# Fitting a helical minibinder to an immunoglobulin domain

The binder covers a patch of β-strands and loops on an immunoglobulin domain-containing protein from Porphyromonadaceae. Exposed aromatic side chains form the middle of this patch, with a proline-containing loop on one side and charged residues on the other.

Target sequence: MKKVMMLFMVSVFFFAGDVCDGVAQSNEDGIPQIISNTGGEIIARPGSTVQWSYFLLNLENWDIAMLYFQRSGQAPKFIIALGNNGFIYRPTPGDYRFVISCNYSKTNIYITLSDIQTSDEGVYYLVVKKGTTDYFSYGDRLIVKYD

Starting binder, 80 residues: DEELEEYRKWFEEHVKDFRLLREFVEDKSDDPELKALIEEVEKIIKEGEDSNDAEELKEAIQKIQEFMGIILQKMFSRNN

Co-folded model of the target and the binder:
Amino acid sequence: MKKVMMLFMVSVFFFAGDVCDGVAQSNEDGIPQIISNTGGEIIARPGSTVQWSYFLLNLENWDIAMLYFQRSGQAPKFIIALGNNGFIYRPTPGDYRFVISCNYSKTNIYITLSDIQTSDEGVYYLVVKKGTTDYFSYGDRLIVKYD
Amino acid sequence: DEELEEYRKWFEEHVKDFRLLREFVEDKSDDPELKALIEEVEKIIKEGEDSNDAEELKEAIQKIQEFMGIILQKMFSRNN
Repeated sequence: MKKVMMLFMVSVFFFAGDVCDGVAQSNEDGIPQIISNTGGEIIARPGSTVQWSYFLLNLENWDIAMLYFQRSGQAPKFIIALGNNGFIYRPTPGDYRFVISCNYSKTNIYITLSDIQTSDEGVYYLVVKKGTTDYFSYGDRLIVKYD
Repeated sequence: DEELEEYRKWFEEHVKDFRLLREFVEDKSDDPELKALIEEVEKIIKEGEDSNDAEELKEAIQKIQEFMGIILQKMFSRNN
């Protein structure tokens, strides 16, 4: 079982060029996507700091990135935004626990949330505006764990 | 005094972000309503820069944030 799994994993890596070196995608315009690094969940302890990011695949020259938060059964809440020139907009004055940034090439958006509280539990997603079109990430569920 | 200095730092951070927002807006739009909103924020900033009162700075920060929200809403909505 262990040897069969090892051989299968090696084969998957060789045939999954996107994972290894990206050699296969030189000729296609892909569909814009926003891909988080979390696997769909953000696990945090009370009082801790968490960071997660979004990769902007095929989404160049965007205008503004906006983080939203939604509790079950409630309307989405606009948390923080980043303009493509670095401006930050915070809809709730005085709440500085959220920080947003991007890398130089503007292909990745980073979120930091400090001093985690149970009230932070819920679904987070990024909305990126490019021209007149909005692109949405899948949701990432933040879960506060005690021990 | 420490509270005043803390609000001065926050005020300066919001002014910096507003100036970046102004550049972003001016690069993308000539809308006179947006220009008028920008000028209103510049008045608030000037008054805050002259303030030695933490509560006045707190109110200026809140107004800057409110106007930034209105500006962004107008840029990306059908109110144009």

All structures and effects on binding described here are computed predictions, and none comes from a laboratory measurement.

Helix 1 of the binder lays L20, L21 and F24 against target F87, while its W10 and H14 reach target Y96. Helix 3 surrounds target Y89 with Q65, M68 and L72, and F76 in the binder's tail meets target I64 and K129. Each step makes two mutations in the baseline, the best design so far, so an outcome belongs to the pair.

## The aromatic centre at target F87 and Y89

Step 1 combines L21R with Q65N, and the variant is predicted to bind far worse. In the baseline, L21 rests on target F87, and Q65 hydrogen bonds to target Y89 and the backbone of P91. The variant has no reliable placement, so its contacts are unknown. Arginine may bring charge into a nonpolar contact, and asparagine may be too short for glutamine's bonds.

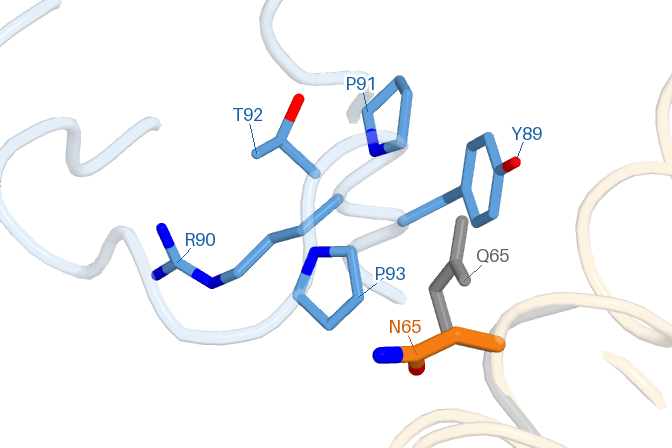
Q65N overlaid on the baseline pose near target Y89, P91 and P93, with the old side chain gray, the new one orange and target residues blue. These views use one predicted model apiece and draw its polar contacts as dashes; the text follows the consensus of the predictions, so the two can differ.

With L21F and L72N in step 2, the modelled interface deteriorates sharply. Both leucines originally touch target F87, and L72 also reaches Y89. No dependable complex emerges. Plausibly, polar asparagine covers these rings poorly, while phenylalanine keeps the hydrophobicity of L21 but changes its shape.

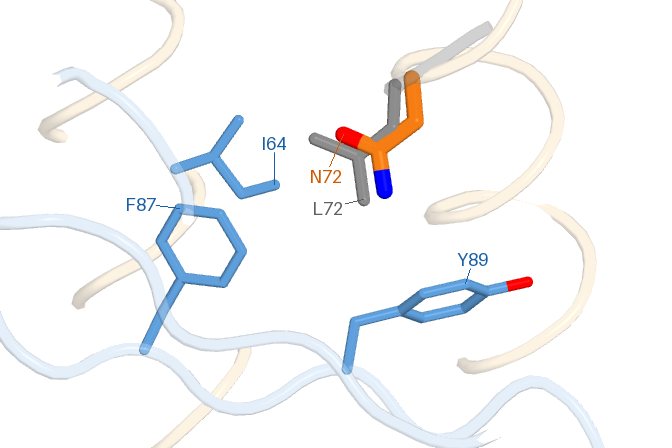
L72N superimposed on the baseline pose beside target I64, F87 and Y89.

Step 3 brings L20V and F76W, and predicted binding is much worse. V20 retains leucine's backbone hydrogen bond to target N85 and its contact with F87. W76 still meets target I64 and K129 and adds D63. However, the binder shifts, separating its H14 from target Y96 and its D17 from target I88. These distant losses may outweigh the local gains.

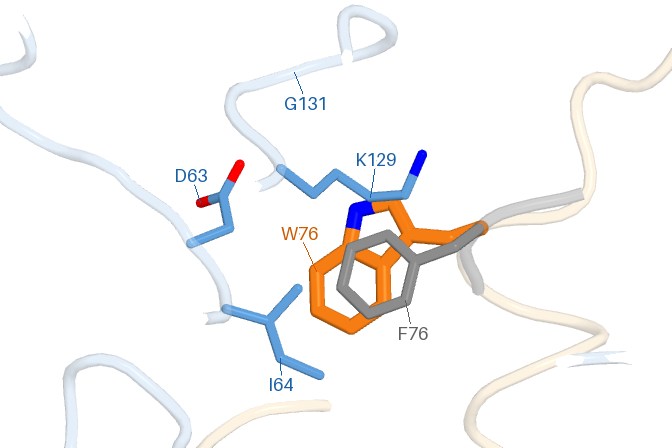
F76W near target D63, I64 and K129, with the old binder overlaid on the new pose.

W10M and F24I, in step 4, make the modelled interface deteriorate greatly. M10 loses tryptophan's steady contact with target Y96. Where F24 lay against target D63 and F87, I24 meets I64 and N85, and the binder sits differently. The broad aromatic side chains may help set the position of helix 1.

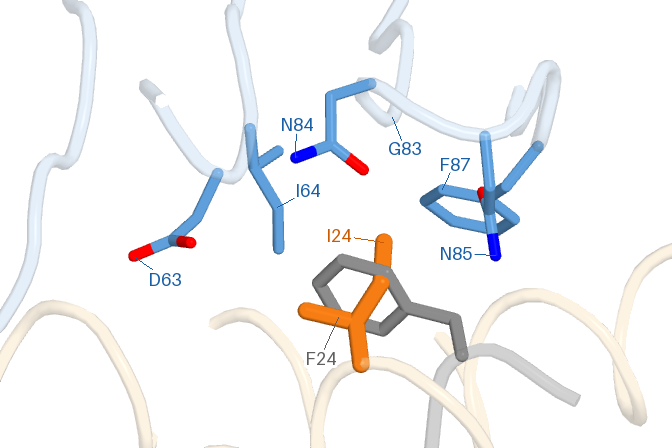
F24I among target D63, I64, N85 and F87.

Step 5 pairs D17A with Q65F and is predicted to bind far worse. The original side chains hydrogen bond to the target, D17 to the I88 backbone and Q65 to Y89 and the P91 backbone. Neither replacement side chain can do so, which may be why the binder's position becomes uncertain.

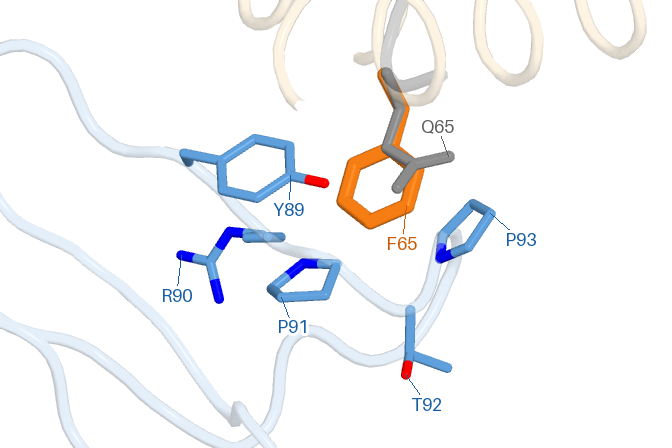
Q65F placed on the baseline pose alongside target Y89 through P93.

In step 6, L21M and F24R cause a large deterioration in the modelled interface. Both original residues help cover target F87, and the variant cannot be placed with confidence. Methionine is flexible and arginine is charged, so together they may form a poorer seat for that ring.

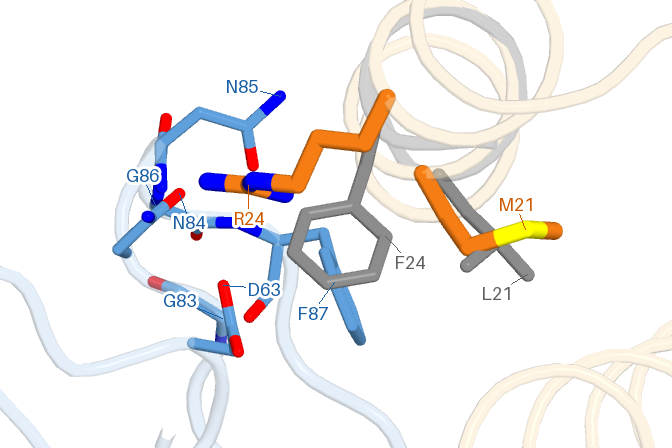
F24R and L21M overlaid on the baseline pose near target D63, N85 and F87.

## Along the strand from target N85 to Y89

Step 7 introduces D17Q and G69A, with far worse predicted binding. Q17 preserves the hydrogen bond to the target I88 backbone but no longer nestles against that residue. A69 presses on target Y89, which glycine only grazed, and binder H14 loses target Y96. Even an added methyl group might disturb a close fit, though its effect is not isolated here.

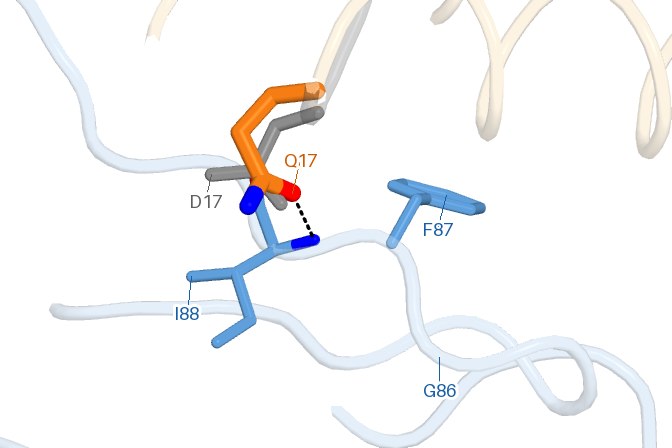
D17Q beside target G86, F87 and I88.

After L20Y and M68F in step 8, the modelled interface deteriorates severely. Baseline L20 contacts target F87 and M68 contacts target Y89, but the variant has no trustworthy arrangement. Larger, rigid rings may not fit where the aliphatic chains did.

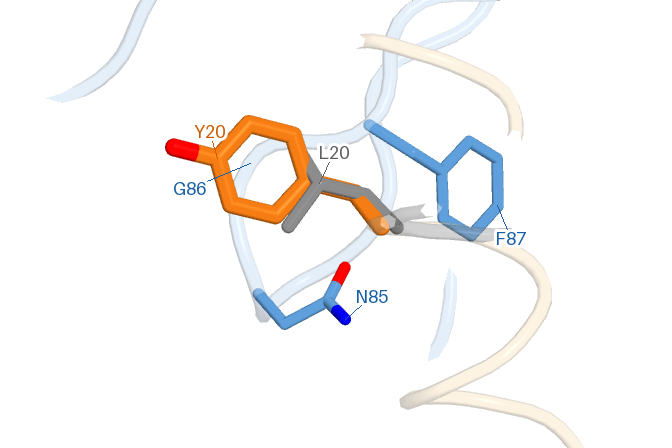
L20Y next to target N85, G86 and F87.

Step 9, D17M with G69L, is predicted to bind much worse. Methionine cannot supply aspartate's hydrogen bond to the target I88 backbone, and leucine adds bulk where glycine skims target Y89. Either could contribute, but the predicted complex is too uncertain to show new contacts.

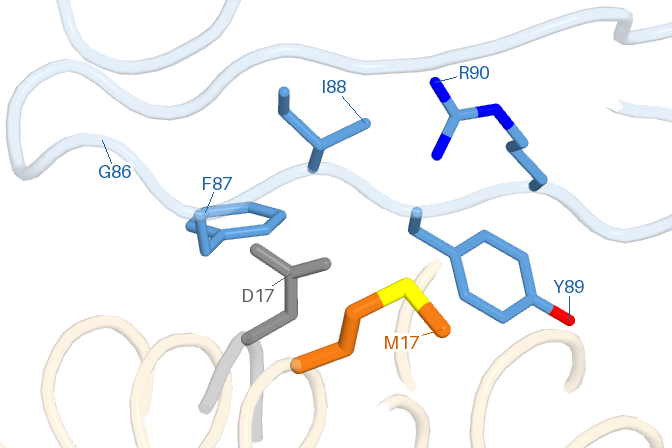
D17M alongside target G86 through R90.

L21Y and E23D follow in step 10, and the modelled interface deteriorates markedly. L21 had rested on target F87, while E23 only brushed target N85. The variant finds no convincing position. Tyrosine may be too bulky or polar here, although every replacement of L21 has come with another mutation.

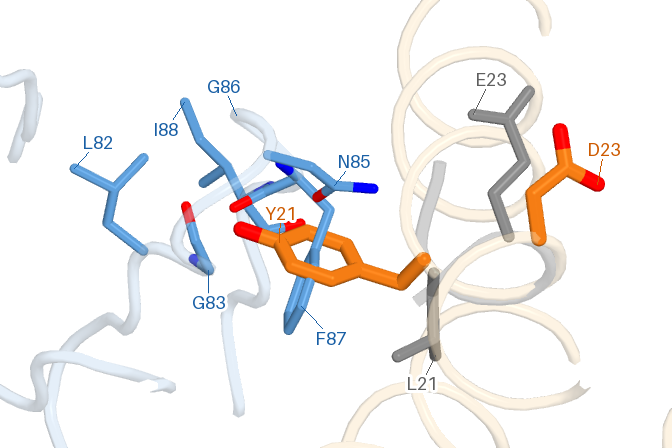
L21Y and E23D set on the baseline pose near target N85, F87 and I88.

Step 11 makes D1S and L20K, and the design is predicted to bind better. Binder residue 1 has no lasting target contact in either form. K20, like leucine, touches target F87 and hydrogen bonds through its backbone to N85, so the contacts do not explain the gain. Lysine's methylene chain can cover a ring while its charged tip stays in water. Both mutations enter the baseline.

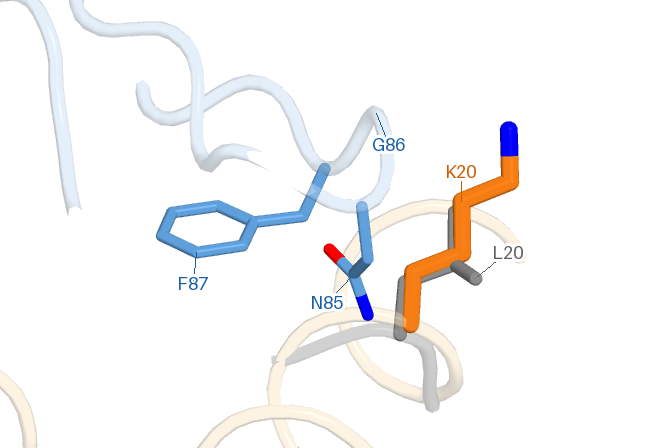
L20K beside target N85, G86 and F87.

## The target's P91 to Y96 loop and the binder's tail

With Q65I and N79L in step 12, the modelled interface improves. I65 gives up glutamine's side-chain hydrogen bonds but lies against target Y89, P91 and P93, and its backbone hydrogen bonds to Y89. L79 reaches target F78, whereas asparagine had no steady partner. Binder H14 also gains contact with target R90 and a hydrogen bond to Y96, while binder F24 loses target N84. Better nonpolar coverage of the target's rings is a plausible explanation. Both mutations are carried forward.

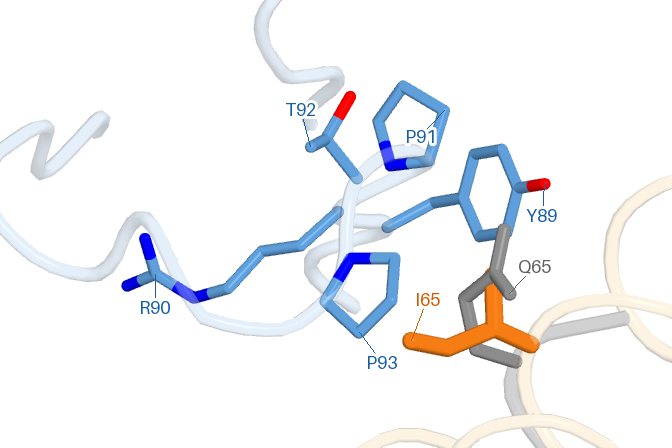
Q65I with target Y89, P91 and P93.

Step 13 applies W10D and F24N to this baseline, and predicted binding becomes far worse. D10 loses tryptophan's contact with target Y96. N24 still touches target F87 and hydrogen bonds to the D63 backbone, but offers less surface than phenylalanine. The binder shifts, and its H14 leaves target R90 and Y96. New contacts, including binder L72 with target F78, apparently cannot compensate.

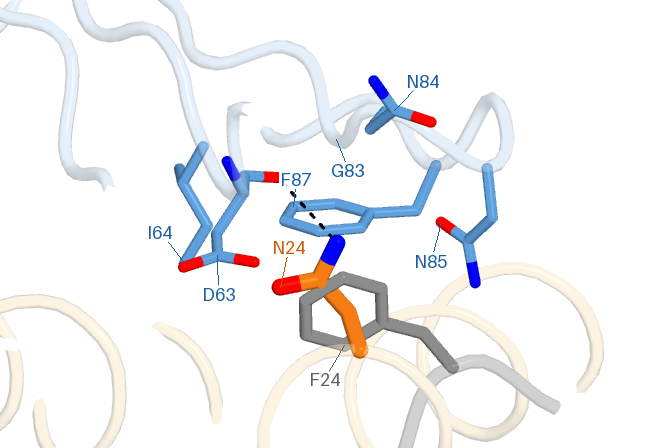
F24N among target D63, N85 and F87.

The modelled interface deteriorates with H14Y and F76Y in step 14. Y14 only grazes the target loop where histidine touched R90 and hydrogen bonded to Y96. Y76 keeps target K129 and gains a hydrogen bond to D134, but leaves D63 and I64. Binder D17 also loses its bond to target I88, so the new hydrogen bond appears to be a poor trade.

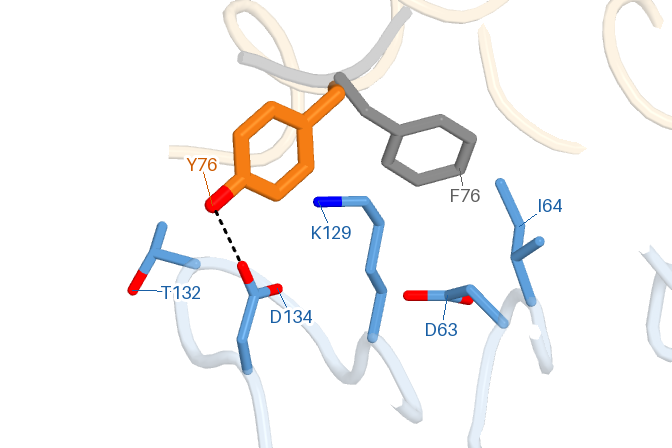
F76Y near target D63, I64, K129 and D134.

Step 15 joins W10D and H14Y, and the variant is predicted to bind worse. This time D10 stays in contact with target Y96, but Y14 again merely brushes the loop. Binder D17 loses its bond to target I88, and binder Q62 leaves target P93. Both losses also occur in step 14, suggesting that tyrosine fits this site less well than histidine.

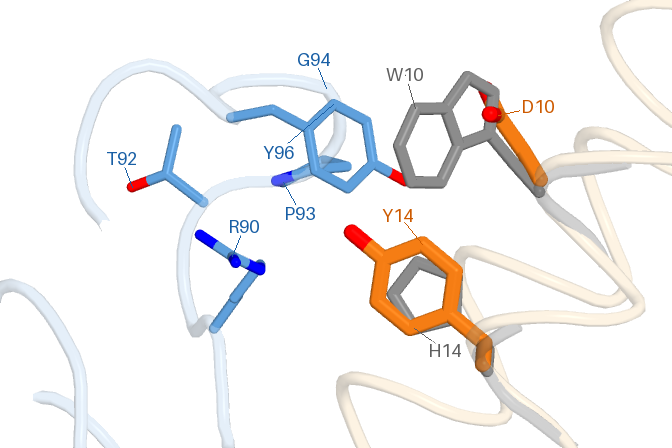
H14Y and W10D near target R90, P93 and Y96, with the old binder superimposed on the new pose.

G69A and R78P make up step 16, where the modelled interface deteriorates sharply. A69 again presses on target Y89, and P78 loses arginine's salt bridge to target D134. The binder shifts, breaking the backbone hydrogen bond from its I65 to target Y89. Crowding at position 69, a stiffer tail or the lost charge pair could each contribute.

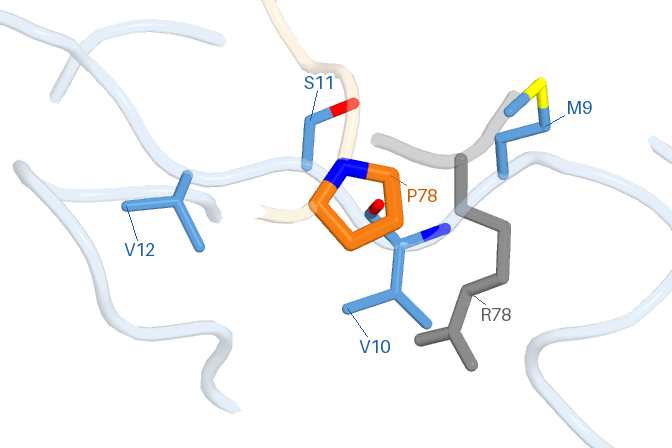
R78P with target M9, V10, S11 and V12, the old binder overlaid on the new pose.

Step 17 combines W10D with I65V and gives worse predicted binding. V65 keeps isoleucine's partners with a smaller side chain, and D10 both touches and hydrogen bonds to target Y96. Meanwhile binder H14 loses its own bond to Y96 and its contact with target R90, and binder D17 loses its bond to target I88. These losses may outweigh the gains, which include a hydrogen bond from binder N80 to target K129.

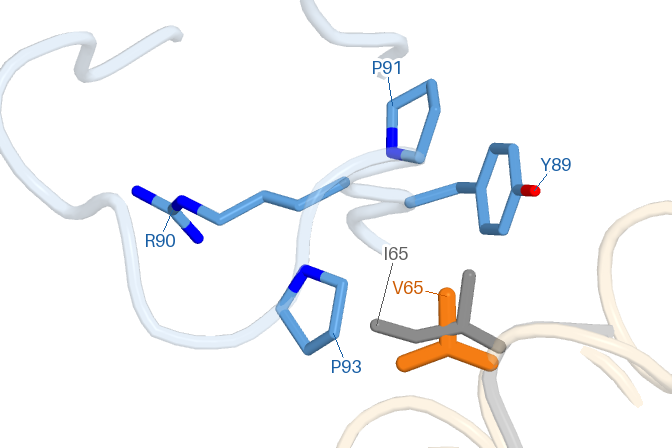
I65V beside target Y89, P91 and P93.

In step 18, R78S and N80P leave the modelled interface about as good as before. S78 trades the salt bridge with target D134 for a backbone hydrogen bond to K129. Where N80 only skimmed target Y68, P80 sits against M66, Y68 and V127 and hydrogen bonds to Y68 through its backbone. The new contacts may offset the lost bridge. Neither mutation is kept.

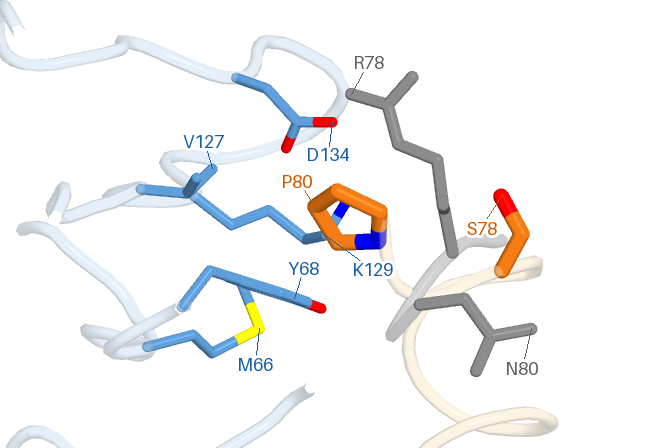
N80P and R78S near target M66, Y68, V127, K129 and D134, with the old binder overlaid on the new pose.

## The whole interface

The best design is the baseline from step 12, carrying D1S, L20K, Q65I and N79L. It is predicted to bind far better than the starting design, and its interface is modelled with confidence.

Final sequence: SEELEEYRKWFEEHVKDFRKLREFVEDKSDDPELKALIEEVEKIIKEGEDSNDAEELKEAIQKIIEFMGIILQKMFSRLN

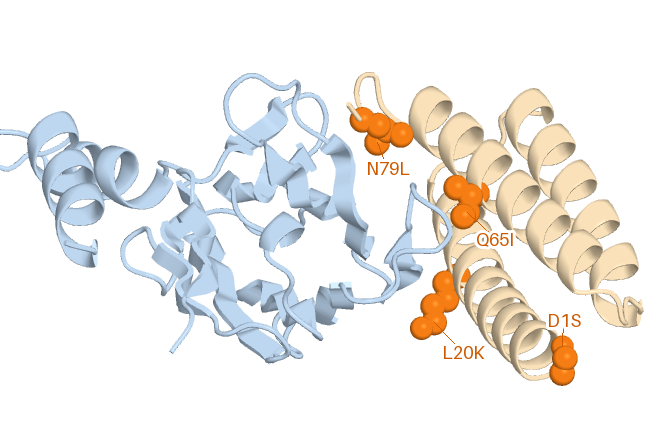
The final complex, with the target pale blue, the binder pale orange and side chains that differ from the start as orange spheres.

The predictions favor a close hydrophobic cover over target F87 and Y89, supplied by binder L21, F24, M68 and L72, with lysine suiting position 20. They favor isoleucine at binder position 65, against the target's prolines, together with leucine at 79, against target F78. Around this centre, the favored design keeps W10 and H14 on target Y96, D17 bonded to the target I88 backbone, K28 paired with target D63, and F76 against target I64 and K129. The salt bridge from binder R78 appears replaceable when the tail gains other contacts.

Because the mutations come in pairs, lessons about single positions remain inferences. On the binder, the predictions argue against polar or charged replacements at 21, 24 and 72, larger rings at 14 and 76, new aromatics around the centre, and any side chain in place of G69. They also argue against accepting a new local contact at the cost of helix 1's hold on target I88 and Y96.